# Side-chain requirements of a minibinder against a KwaB-like protein

The starting design is a 71-residue, three-helix minibinder that rests against a largely helical surface of its target, a Kiwa anti-phage protein KwaB-like domain-containing protein from Gammaproteobacteria.

Target sequence: MQYDNEYYIFDIRALERFFGFHDAVKNIAVKGVENIKNTNIVMDCNVFNARLDDISFARKLVKSANNSPVLNVIPNSQIINFTQSHPALKGRFKYSKDGLQINLKTKNSQDLFLKLLNDDFLQSELTKKYYDSIAKDSVDINEDRVELAVT

Starting binder sequence: SMRELHRQIMARAGEISKITSKEEKKRALREYITVLQGAYREARREGDIGSIEVAELFLESLQILLMNLSQ

Binder helix 1 runs along the target from Tyr8 to Phe19. Helix 3 covers a hydrophobic patch that includes target Phe10, Leu15, Phe21 and Ile28, while helix 2 makes little contact. All structures and outcomes here come from computation, not measurement. Each design is compared with its parent, the best design up to that point.

## 1. A55L

The complex bearing A55L is predicted to be looser than that of the parent, the starting design. Binder Ala55, in helix 3, lies against target Phe10. The variant has no reliable pose, but a site that suits a methyl group may lack room for leucine.

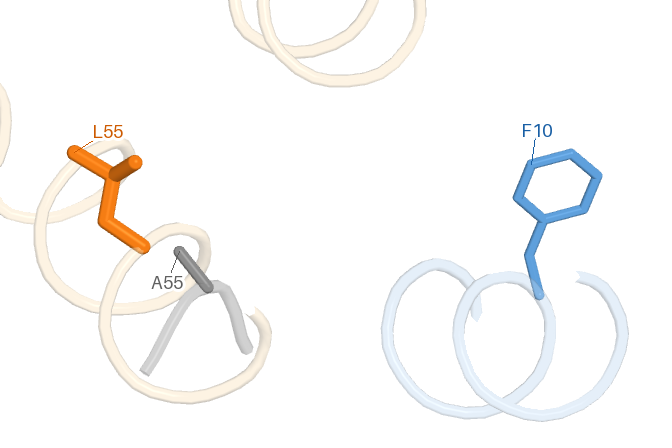
A55L beside target Phe10, with the old side chain in gray, the new one in orange and the target in blue. The close-ups each come from a single predicted structure, whose polar contacts are dashed; the text goes by what most predictions agree on, which may be fewer bonds.

## 2. A13W

The A13W change decreases the binder's predicted affinity. In the parent, Ala13 of helix 1 meets target Phe18 and Phe19. A bulky indole could hold the helix away from these rings, although its placement is uncertain.

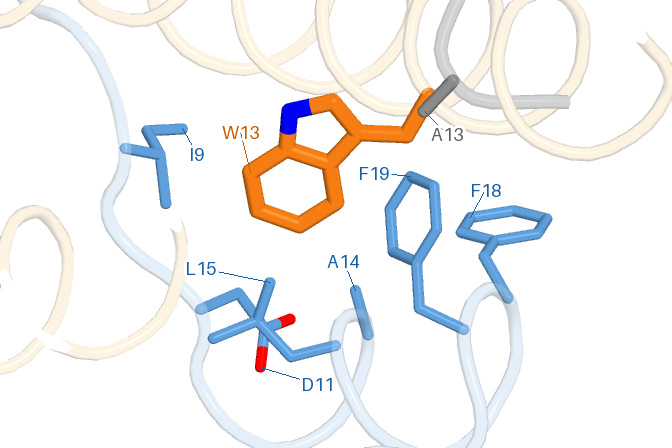
A13W among target residues including Leu15, Phe18 and Phe19.

## 3. V54F+L65F

According to the model, V54F+L65F greatly diminishes binding. In the parent's helix 3, Val54 touches target Tyr7 and Ile12, and Leu65 touches target Phe19 and Phe21. Two rigid rings may overfill this face, but no dependable structure emerges and neither change is tested alone.

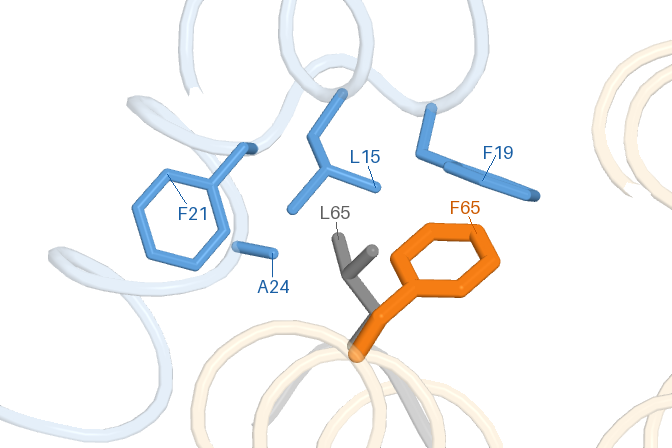
L65F with target Leu15, Phe19, Phe21 and Ala24.

## 4. S17D+N68Y

Should the binder carry S17D+N68Y, its affinity is expected to fall. Binder Ser17, in helix 1, adjoins target Phe18, while Asn68, in helix 3, rests on target Ala24 and Ile28. A carboxylate may be costly beside a nonpolar ring, though the pose is unresolved and this design cannot separate the two changes.

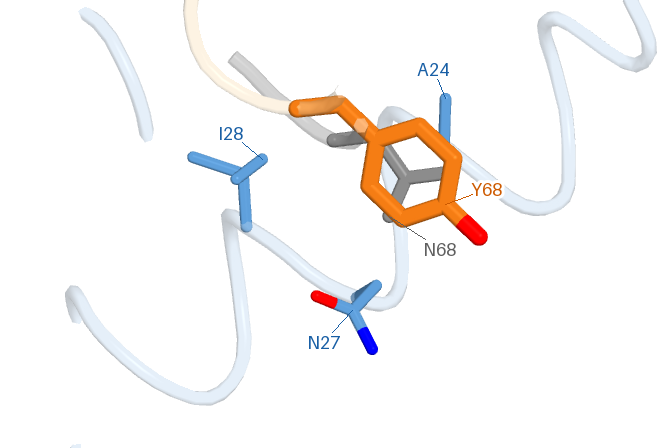
N68Y with target Ala24, Asn27 and Ile28.

## 5. M10H+S17Y

With M10H+S17Y, the modelled complex is looser than the parent's. Binder Met10 reaches from helix 1 to target Asp11, Ala14 and Phe18, sharing the last with binder Ser17. Histidine is more polar and less flexible than methionine, and tyrosine is much larger than serine. Either could disturb this patch, but the new contacts are unclear.

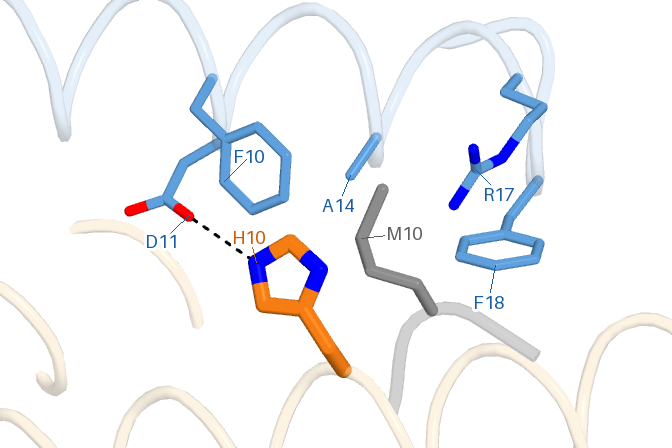
M10H near target Phe10, Asp11, Ala14, Arg17 and Phe18.

## 6. E53D+A55Y

Together, E53D+A55Y lower the computed affinity. Binder Glu53, in helix 3, has no persistent partner on the target, whereas Ala55 abuts target Phe10. Crowding at position 55 would agree with design 1, although the variant cannot be placed reliably and E53D may contribute.

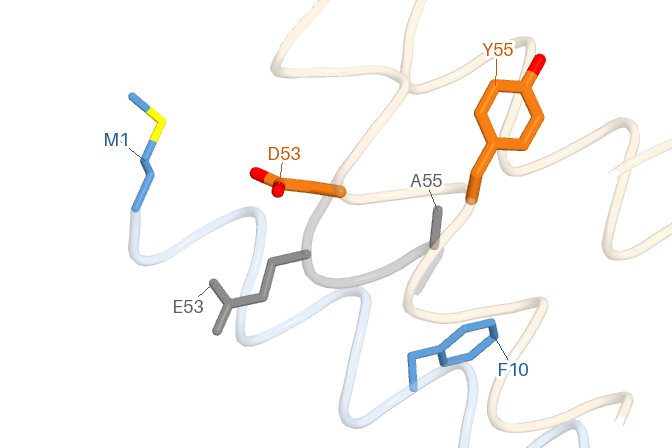
E53D+A55Y with target Met1 and Phe10.

## 7. I16M

The model indicates that I16M diminishes binding. Binder Ile16, in helix 1, leans on target Phe19. Methionine is also hydrophobic, so the loss may reflect isoleucine's branched shape and lower flexibility, though no trustworthy pose confirms this.

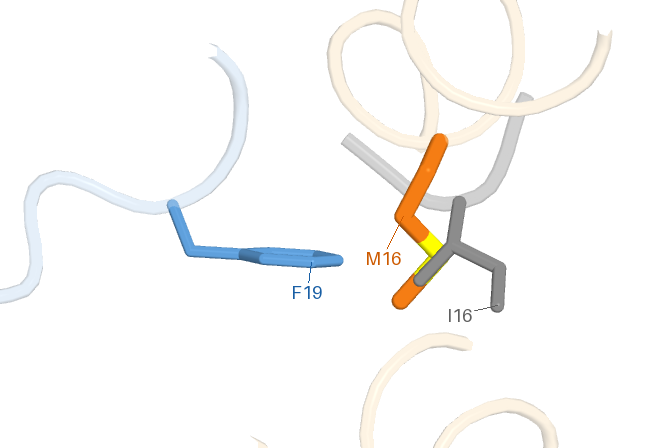
I16M laid onto the parent's pose, beside target Phe19.

## 8. N68L

If the binder carries N68L, its predicted affinity falls. Binder Asn68 touches target Ala24 and Ile28, nonpolar residues that might seem to suit leucine. The parent's contacts therefore do not explain the loss, and the variant's are uncertain.

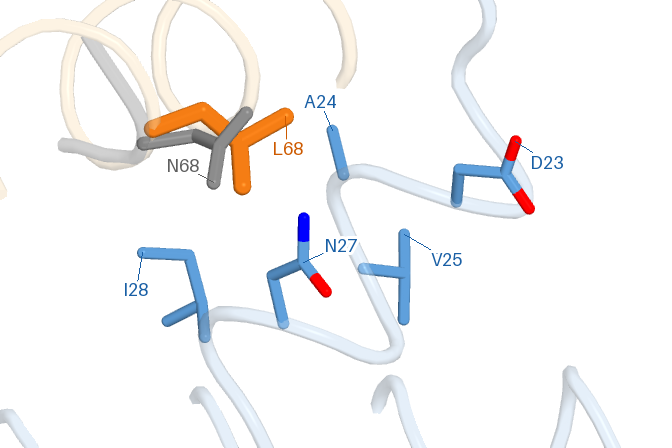
N68L laid onto the parent's pose, near target Ala24, Asn27 and Ile28.

## 9. S17M

The complex bearing S17M is predicted to be far looser than the parent's. Binder Ser17 sits against target Phe18, and with methionine there the model settles on no clear pose. Designs 4 and 5 also enlarge this residue, and the isolated change suggests that space is limited even for a hydrophobic group.

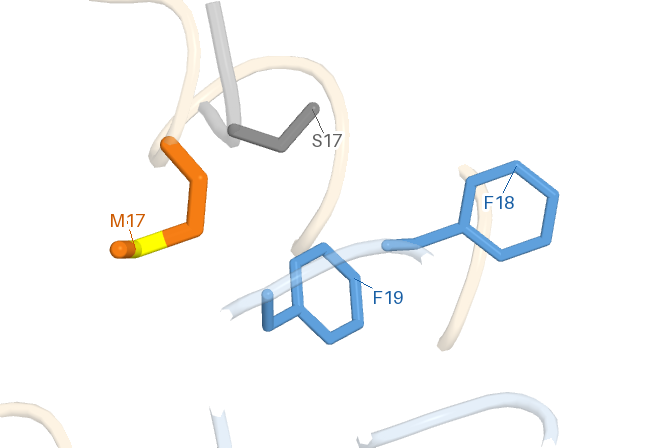
S17M beside target Phe18 and Phe19.

## 10. L65V+N68Y

The L65V+N68Y changes increase predicted affinity, and this design replaces the starting one as the parent. Binder Tyr68 keeps asparagine's contacts with target Ala24 and Ile28 and adds Asn27. Binder Val65 gives up target Phe21 but retains Phe19, which binder Leu29 and Leu62 now also reach.

The smaller valine may let the helices settle around Phe19, while tyrosine offers a broad ring with a polar tip to a partly polar surface. Because N68Y also appears in the weaker design 4, the credit belongs to the pair.

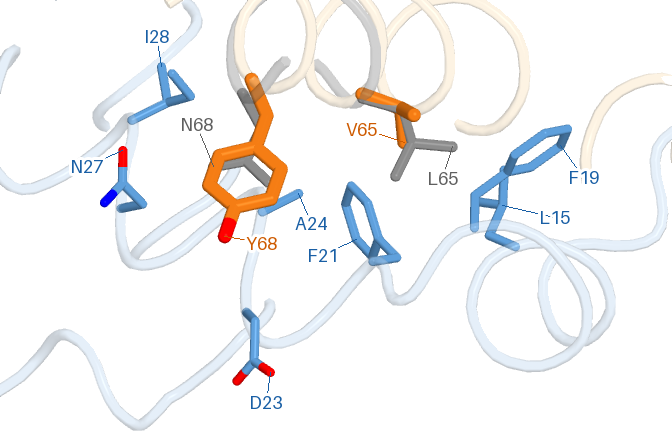
L65V+N68Y with target residues including Phe19, Phe21, Ala24, Asn27 and Ile28.

## 11. Y68T

In the model, Y68T sharply diminishes binding. The parent's Tyr68 spans target Ala24, Asn27 and Ile28. Threonine is probably too short to do the same and is less suited to a helix, although the variant's bound geometry remains undetermined.

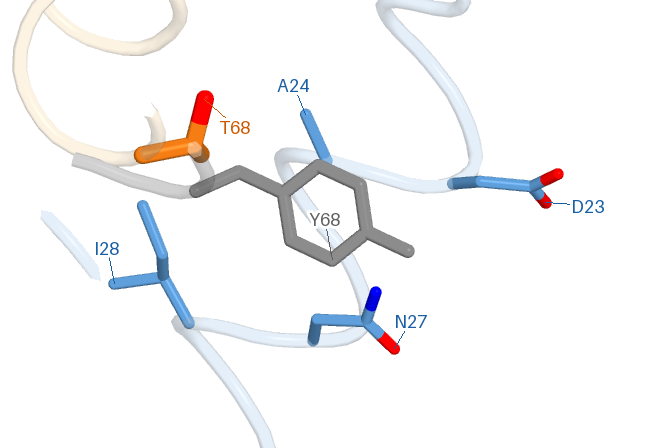
Y68T with target Asp23, Ala24, Asn27 and Ile28.

## 12. F58L

Should the binder carry F58L, its affinity is expected to fall steeply. Binder Phe58, in helix 3, covers target Phe10, Asp11 and Leu15. The leucine variant lacks a dependable pose, but the result suggests that this site needs the ring's size and flat face as well as its hydrophobicity.

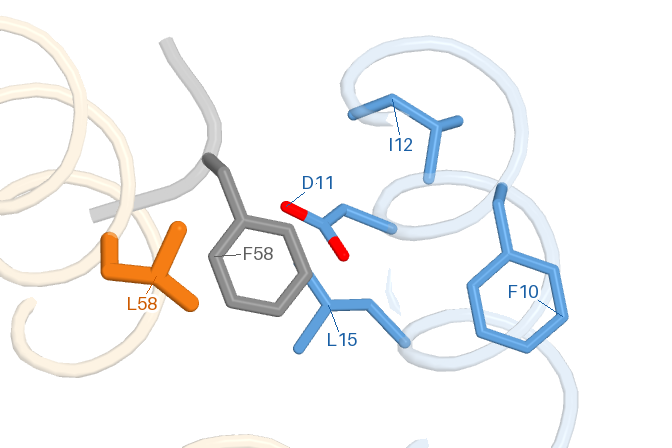
F58L among target Phe10, Asp11, Ile12 and Leu15.

## 13. M67F

With M67F, the computed complex is much looser than the parent's. Binder Met67 lies against target Ile28 near the end of helix 3. Its flexible chain may fit where a rigid ring cannot, though phenylalanine's contacts cannot be assigned with confidence.

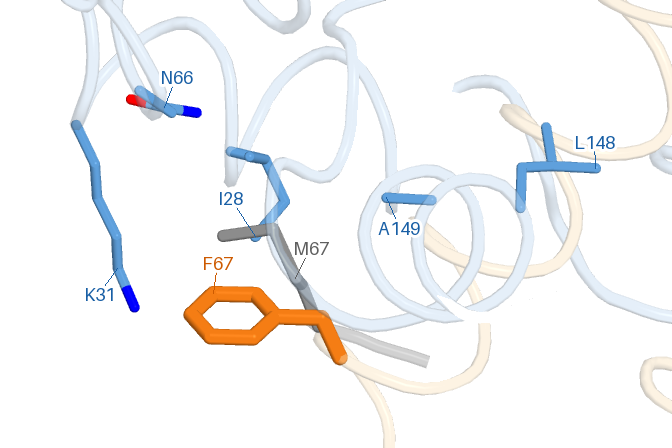
M67F near target Ile28, Lys31, Asn66, Leu148 and Ala149.

## 14. S61E

The S61E change decreases the modelled affinity. Binder Ser61, midway along helix 3, touches target Leu15 and Phe21 and hydrogen-bonds to Arg59. Glutamate keeps these neighbours and forms a salt bridge with Arg59, but the binder shifts. Some contacts are gained and others lost, including that of binder Phe58 with target Phe10. The salt bridge may not repay the cost of placing a charge against nonpolar residues.

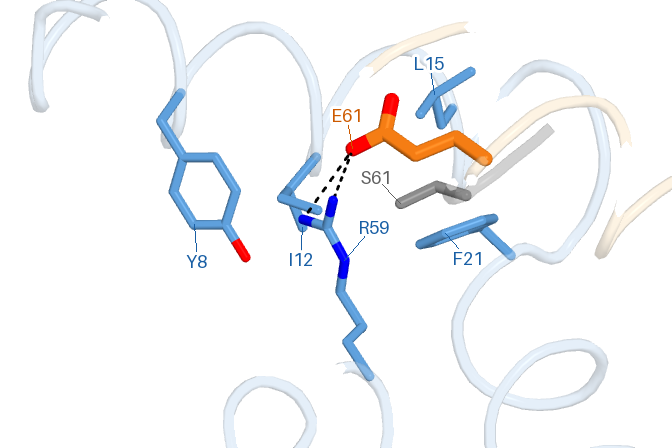
S61E with target Tyr8, Ile12, Leu15, Phe21 and Arg59.

## 15. V65I

The model suggests that V65I has essentially no effect on binding, so the parent keeps valine. Binder Ile65 reaches target Leu15 and Phe21 as well as valine's partner, Phe19. However, binder Ala13, Leu29 and Leu62 lose contact with Phe19 while Ser17 gains it, so gains and losses plausibly cancel.

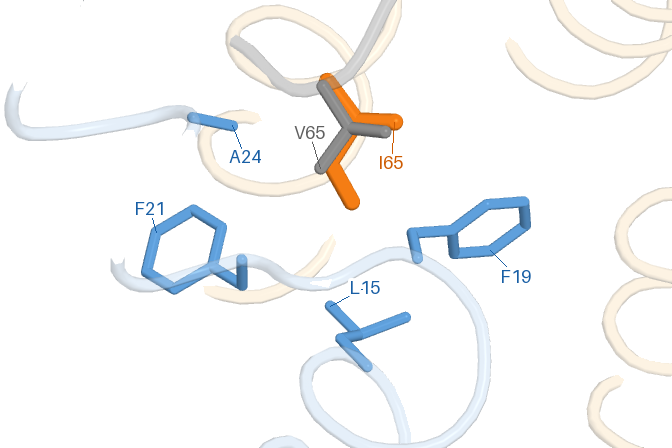
V65I with target Leu15, Phe19, Phe21 and Ala24.

## 16. I16L+Q63N

If the binder carries I16L+Q63N, its predicted affinity drops sharply. Binder Ile16 rests on target Phe19, whereas Gln63, in helix 3, only grazes target Leu148 and Val150. A need for isoleucine's shape would agree with design 7, but the pose is uncertain and a role for Q63N cannot be excluded.

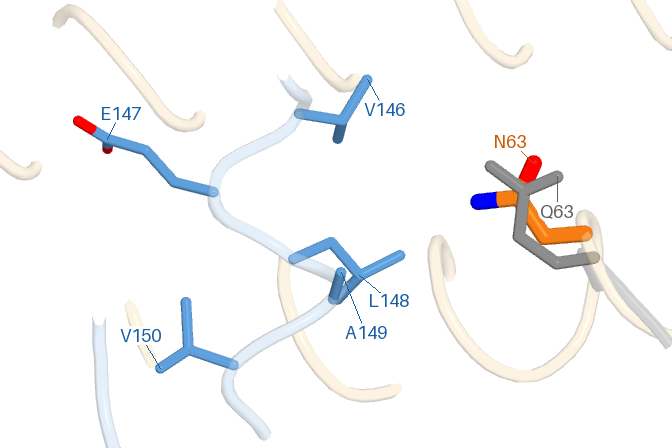
Q63N beside the target segment from Val146 to Val150.

## 17. S61A

The complex bearing S61A is predicted to be far tighter than the parent's, and the change is kept. Binder Ala61 retains contact with target Leu15 and Phe21 but forfeits serine's hydrogen bond to Arg59. The binder shifts, bringing its Met2 onto target Tyr3 and Tyr7 and its His6 onto target Phe10. Binder Met10, Leu29 and Leu57 leave target Phe18, Phe19 and Arg59, respectively.

Taken with S61E, this suggests that a small nonpolar side chain suits the site better than a polar partner for Arg59.

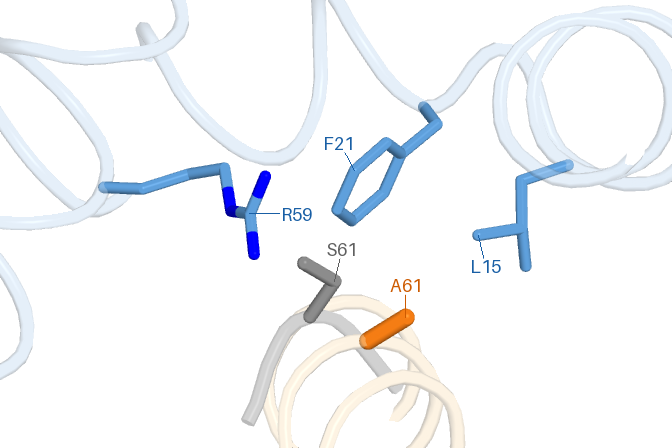
S61A with target Leu15, Phe21 and Arg59.

## The best design and what the target favors

Design 17, which carries S61A+L65V+N68Y, ranks highest and is predicted to bind far better than the starting design, with a confidently modelled interface.

Final binder sequence: SMRELHRQIMARAGEISKITSKEEKKRALREYITVLQGAYREARREGDIGSIEVAELFLEALQIVLMYLSQ

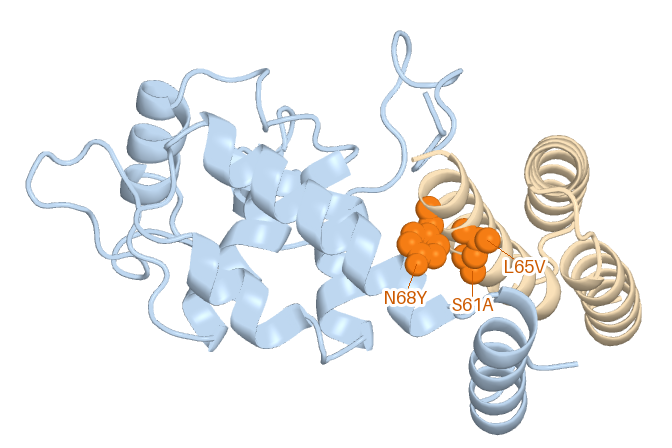
The final complex, with the target in pale blue, the binder in pale orange and the S61A+L65V+N68Y side chains as orange spheres.

The predictions favor a closely fitted, mostly hydrophobic face on binder helices 1 and 3. Helix 3 does best with aromatic Phe58 against target Asp11 and Leu15, small Ala61 against Leu15 and Phe21, and valine or isoleucine at position 65 against Phe19. Further along, flexible Met67 meets target Ile28, and Tyr68, favored together with Val65, spans target Ala24, Asn27 and Ile28. On helix 1, small Ala13 and Ser17 and branched Ile16 suit target Phe18 and Phe19.

Polar links accompany this core, including salt bridges from binder Arg44 and Glu60 to target Asp137 and Arg59, respectively, although no design tests them. The predictions argue against adding bulk at binder positions 13, 17 and 55, shrinking the aromatic residues at 58 and 68, reshaping Ile16, or placing a ring at 67 or a negative charge at 61.